Engineer: A tyrosine on one of the target's helices sits amid the site, with several binder side chains around it. The target is an ATP-cone domain-containing protein from Candidatus Lloydbacteria, possibly just one domain of it.

Target sequence: MRCPFCGHKKTEVANSRTTKSGTSVWRRRSCLSCKKVFSTYETPSLDFLVVKKRNGKNTRYAPHKIFASLFDACAAGKGQNGGMRDRGDAAATAQMLLERIEQKILASRKSVVSTKDLIRLVGEELESTDLPAFYRYAAFSPHKQETLGL

Starting minibinder, 70 residues: SLPDKIESLIKNAPELSEQEKDDVMSFLNYVMYSGASKSVKLRHLKKIRNHVPAMPEEIADNLERLIRQQ

Here is the predicted structure of the unmutated complex.
Amino acid sequence: MRCPFCGHKKTEVANSRTTKSGTSVWRRRSCLSCKKVFSTYETPSLDFLVVKKRNGKNTRYAPHKIFASLFDACAAGKGQNGGMRDRGDAAATAQMLLERIEQKILASRKSVVSTKDLIRLVGEELESTDLPAFYRYAAFSPHKQETLGL
Amino acid sequence: SLPDKIESLIKNAPELSEQEKDDVMSFLNYVMYSGASKSVKLRHLKKIRNHVPAMPEEIADNLERLIRQQ
């Protein structure tokens, strides 16, 4: 792998770890030229996934939109008086929930999901992990409320 | 107004931690903005009471009253 800092064609792997699921690999790398150290992650891509919207249009899977929804739901109840640390905890929770949702999508072996399917997965993870965040996720969306039975 | 009264009760409840106050406020917002039926909202009142067992009965009673007025 080429060094991202100096462009030298050769970097060395100093350490590797697989996740518990075995589907992701973390590697610590060093450049043989500039000596900088960096990390890389290898994770399954969901680039194949198509999302079917309510209006009948298809769109690409956008994990950052799901992360933002999870984060907004998790952060709003924790950040009013807690500052940056509470938002950091919400970000870590949102990332963990996103990974769980993506693992469920992969396990379904489907290449097409609806926005309702994604709303259900998000709601299920929030309800089991952070019940007040579940209420905040759906609070101003009649569509989410209907989909989740709220 | 009843929502304002409930919000004041939550904010001033010495029995609740700041996190528990935020949790109950999140449920109040759900009650105010959701179009769900009274029976659905009453079922979720039971769930939030189990999640926040320290919730004062006055707050729970006023939340139930708010739901039933809808």

How does the binder sit?

Analyst: The structures and binding outcomes here all come from computer prediction, not measurement. That tyrosine is Y135, met by binder F27 and Y30 from helix 2 and H44 from helix 3. Nearby, target P132 and L150 offer nonpolar surface, while E127 and R136 supply charge. Each round modifies the incumbent, the best design so far.

Engineer: What comes of Y33W+H44F?

Analyst: The pair is predicted to diminish binding sharply. Binder Y33 lies against target F140, while H44 hydrogen-bonds to Y135 and touches L150. The variant has no reliable pose. Phenylalanine cannot make histidine's side-chain hydrogen bond and tryptophan needs more room, so either could be responsible.

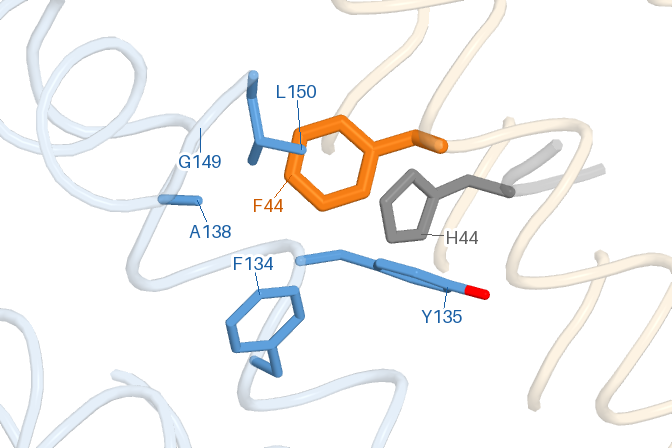
H44F near target F134, Y135 and L150, with the old side chain gray, the new one orange and target residues blue. Dashes in these pictures mark polar contacts in a single prediction; the description keeps to bonds found in a majority of the models.

Engineer: And K47H+I48K?

Analyst: They are predicted to diminish binding greatly. Binder K47 forms a salt bridge with target E127, and I48 grazes L131 and Y135. The variant cannot be placed with confidence, but a shorter, mostly neutral histidine probably loses the bridge, while lysine brings charge to a nonpolar patch.

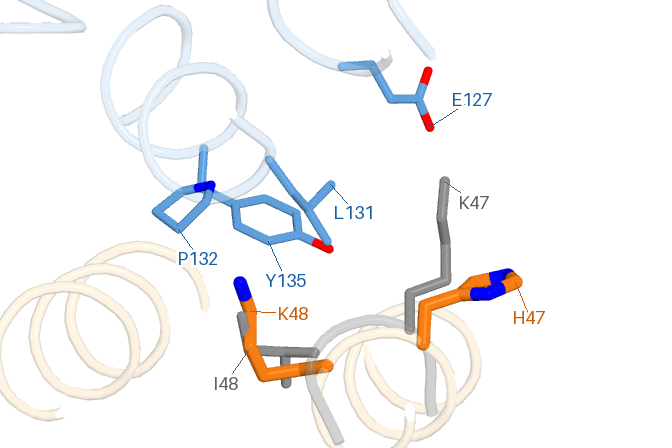
K47H+I48K laid onto the earlier pose, by target E127, L131 and Y135.

Engineer: How does Q19F fare?

Analyst: It is predicted to diminish binding. Binder Q19, on helix 2, rests against K78 in a target loop. A rigid aromatic ring may fit poorly there, though the variant's placement is too uncertain to tell.

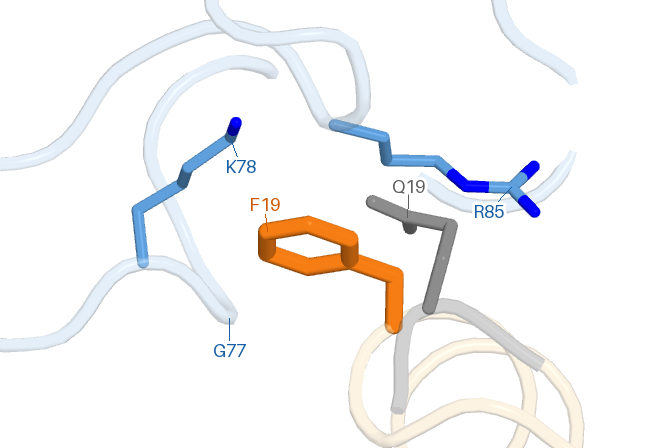
Q19F near target G77, K78 and R85.

Engineer: What about A36R?

Analyst: That substitution is predicted to diminish binding heavily. A36, in the binder loop between helices 2 and 3, nestles against target L150. No dependable pose emerges with arginine, whose length and charge plausibly suit that close, greasy contact badly.

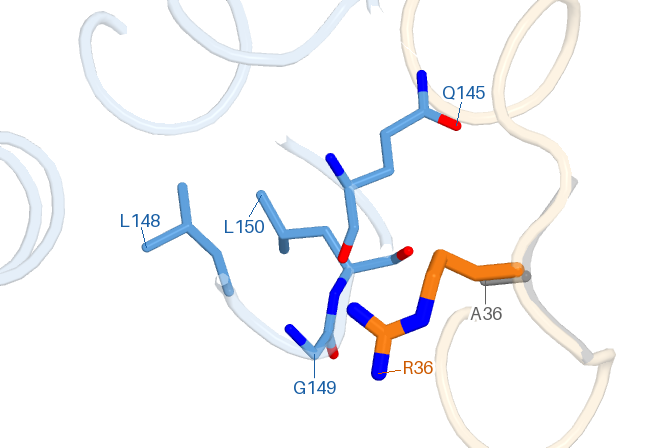
A36R laid onto the earlier pose, near target Q145 and L150.

Engineer: What does E18Q+R43I do?

Analyst: Predicted binding stays about the same. Binder E18 only brushes target N81, and the glutamine settles against Q80 instead. Position 43, on helix 3, makes no lasting contact as arginine or isoleucine. Both seem peripheral, and the starting design remains the incumbent.

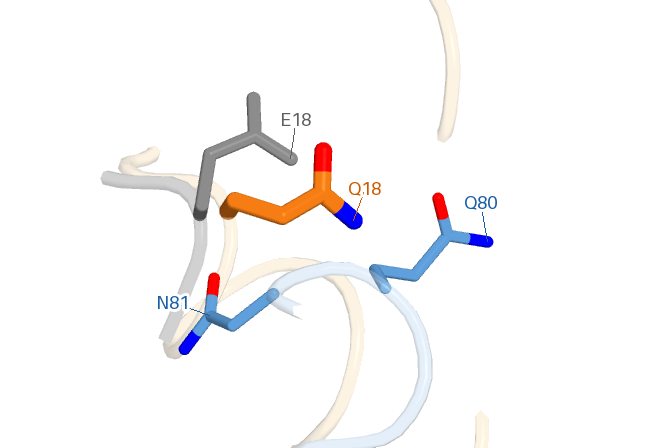
E18Q beside target Q80 and N81.

Engineer: What happens with H51Y?

Analyst: It is predicted to boost binding greatly and becomes the incumbent. Binder H51, on helix 3, touches target P132, whereas tyrosine covers both P132 and L131. The larger ring probably buries more of this nonpolar patch. Other contacts shift too: binder Y30 gains A138, and H44 trades L150 for E127 and F134.

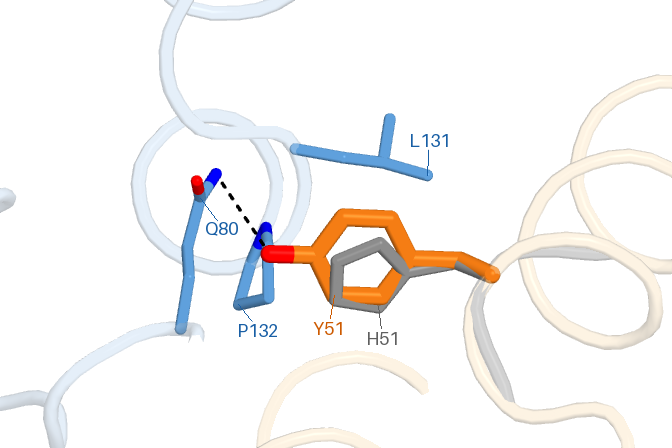
H51Y by target L131 and P132, with the old binder laid onto the new pose.

Engineer: And S26A+Y30F on top of that?

Analyst: Together they are predicted to boost binding, so the incumbent now carries both, plus H51Y. Binder S26 hydrogen-bonds to target R136, while alanine lies against R136 and P132. At position 30, phenylalanine keeps Y135 and exchanges A138 for A139 and L150. The salt bridge to R136 passes from binder D22 to D23, and binder S34 and G35 engage target Q145. Shedding the hydroxyls may let helix 2 seat better on nonpolar surface, but neither substitution can be credited alone.

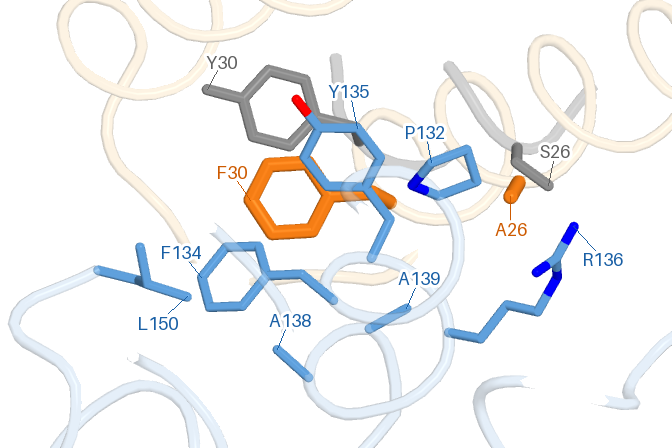
S26A+Y30F among target P132, Y135, R136, A139 and L150.

Engineer: How about F27I+I48L?

Analyst: These are predicted to diminish binding substantially. Both binder positions still touch target Y135, but position 48 loses L131, which K47 now touches, and H44 loses F134. Position 27 also gives up its aromatic ring. Shape seems to matter here beyond simple hydrophobicity, though the two effects cannot be separated.

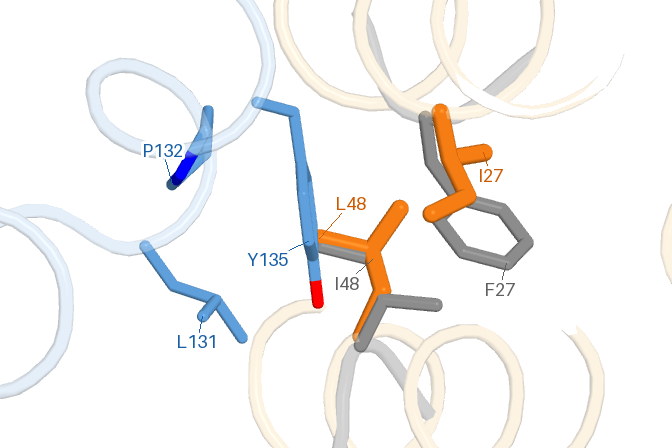
F27I+I48L near target L131, P132 and Y135.

Engineer: Where does G35D come out?

Analyst: It leaves predicted binding essentially unchanged and is not kept. This binder loop residue hydrogen-bonds to target Q145 through its backbone, which aspartate does just as glycine does.

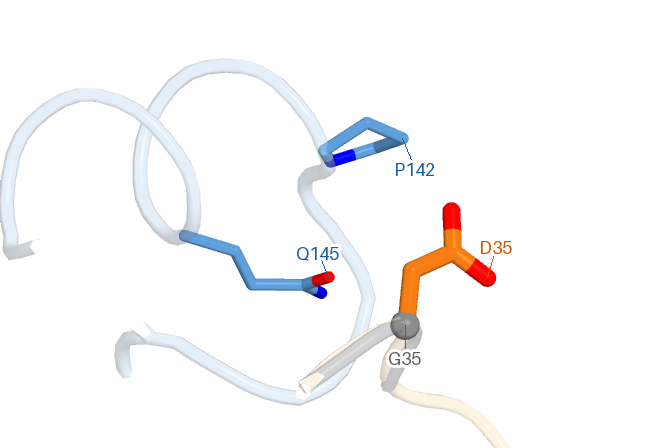
G35D near target P142 and Q145.

Engineer: What is the result of E18A?

Analyst: No real change in binding is predicted. In the incumbent, binder E18 has no persistent contact with the target, and neither does alanine, so the carboxylate appears dispensable.

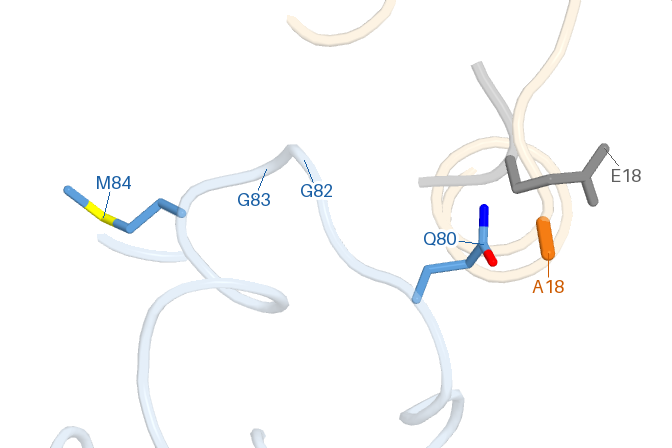
E18A near target Q80, G83 and M84.

Engineer: And E18D?

Analyst: Predicted binding again holds level. The shorter acid skims target N81 where glutamate has no stable partner, apparently too light a touch to matter. The incumbent keeps E18.

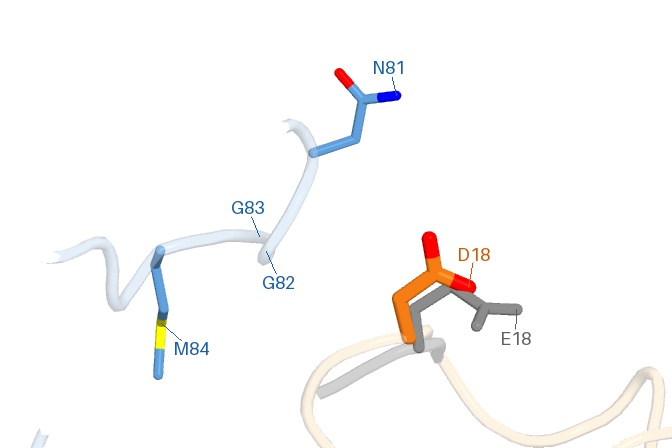
E18D near target N81, G82 and G83.

Engineer: What does R43K bring?

Analyst: It makes little difference to predicted binding. Lysine keeps the positive charge and, like arginine, finds no regular partner on the target. Binder R43 stays.

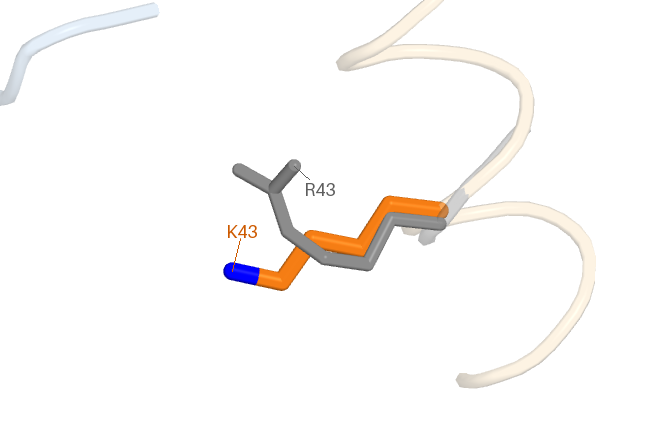
R43K, with no target residue close enough to draw.

Engineer: How does F27L+H44Y turn out?

Analyst: The combination is predicted to diminish binding severely. Binder F27 rests on target Y135, and H44 fits against F134 and Y135, hydrogen-bonding to the latter. The variant yields no trustworthy pose. Both aromatic replacements of H44 accompany large losses, suggesting that its compact polar ring matters, but each comes with another substitution.

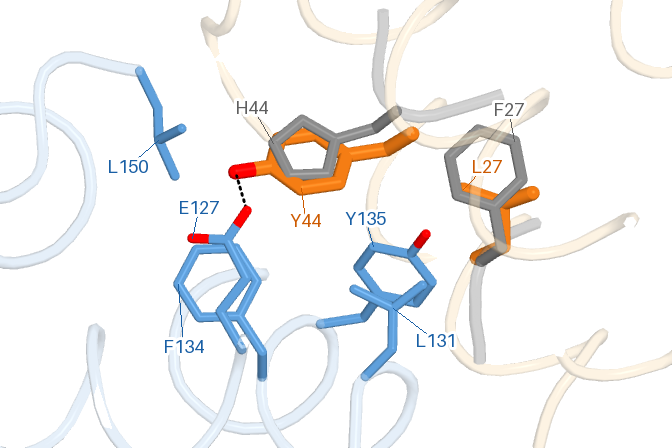
F27L+H44Y near target E127, F134 and Y135.

Engineer: What about Q19L+F27Y?

Analyst: Binding is predicted to stay roughly as it is, and the incumbent stands. Binder Q19 now only grazes target K78, G83, R85 and R136, while leucine leans on M84 and R85. Tyrosine at 27 keeps the contact with Y135. Unlike isoleucine or leucine, it preserves the aromatic ring, which may be what that position needs.

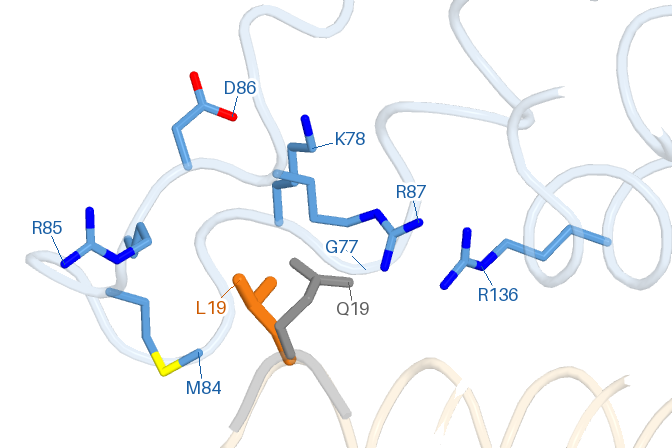
Q19L near target K78, M84 and R85.

Engineer: And E18Q+K47I?

Analyst: That pair is predicted to diminish binding by a wide margin. Binder Q18 merely brushes target N81. Isoleucine at 47 gives up the E127 salt bridge for contact with L131, and binder H44 loses F134. Since position 18 tolerates change in other rounds, K47I is the likelier cause.

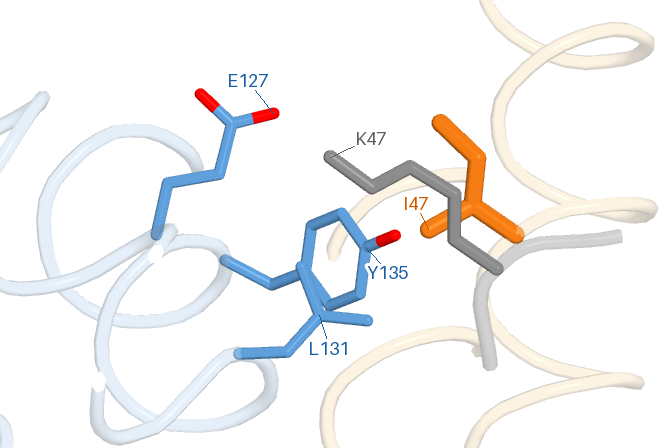
K47I near target E127, L131 and Y135.

Engineer: What does K47F do?

Analyst: On its own it is predicted to diminish binding sharply. The salt bridge to target E127 disappears, and the ring makes only glancing contact with L131 and Y135. This isolates binder position 47: with the histidine and isoleucine variants, it suggests a need for a long, positively charged side chain.

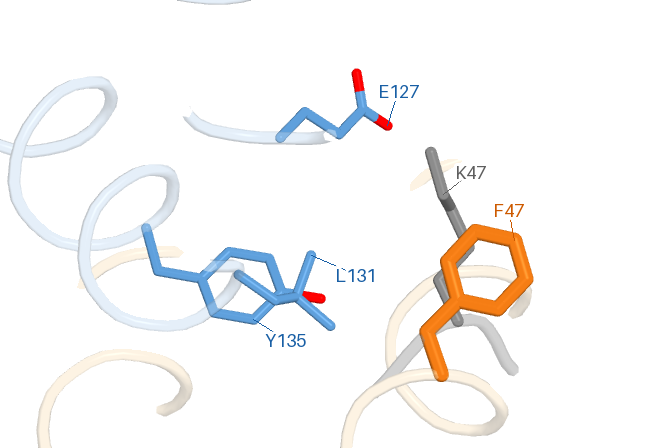
K47F near target E127, L131 and Y135.

Engineer: How does D22Q+S34E do?

Analyst: It is predicted to diminish binding. Binder D22 sits against target G77, whereas glutamine only skims that loop and R136. Binder S34 touches A139 and Q145 and makes a backbone-to-backbone hydrogen bond with A139. Glutamate touches A138 and Q145 and hydrogen-bonds to Q145 and the A139 backbone, but binder F30 loses A139. The longer side chains may disturb a close fit, though the contacts do not settle which matters.

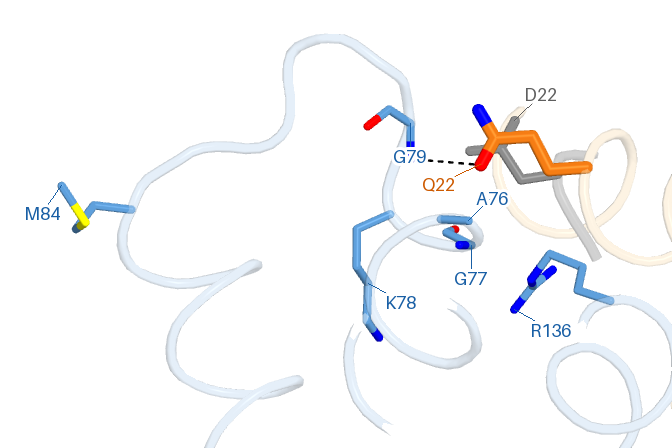
D22Q near target G77, K78 and R136.

Engineer: Which design comes out best overall?

Analyst: The one carrying S26A+Y30F+H51Y. It has a confidently modelled interface and is predicted to bind far better than the start.

Its sequence: SLPDKIESLIKNAPELSEQEKDDVMAFLNFVMYSGASKSVKLRHLKKIRNYVPAMPEEIADNLERLIRQQ

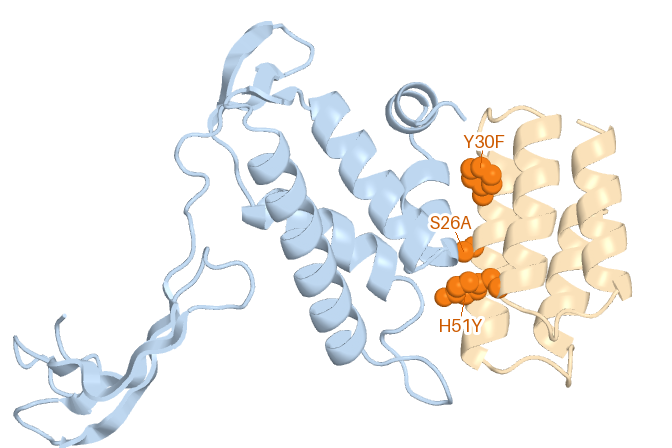
The final complex, with the target pale blue, the binder pale orange and side chains that differ from the start as orange spheres.

Engineer: So what does this target want from a binder?

Analyst: The predictions favor a closely fitted, largely nonpolar face around target Y135, with charged partners alongside. On binder helix 3, the clearest preferences are tyrosine at 51, covering target L131 and P132, and lysine at 47, pairing with E127. H44 and I48 also look worth keeping, though that evidence comes from paired substitutions.

On helix 2, they favor an aromatic ring at 27 against Y135, and alanine at 26 together with phenylalanine at 30. Binder D23 pairs with target R136 and Y33 meets F140. In the binder loop, the backbone hydrogen-bonds to target A139 and Q145, and a small residue at 36 suits L150. Positions 18, 35 and 43 tolerate the substitutions tried, without predicted gain.

The predictions argue against losing the charge at 47, or placing arginine at 36 or phenylalanine at 19. More tentatively, they disfavor larger rings at 44, aliphatic residues at 27, and lengthening 22 and 34 together.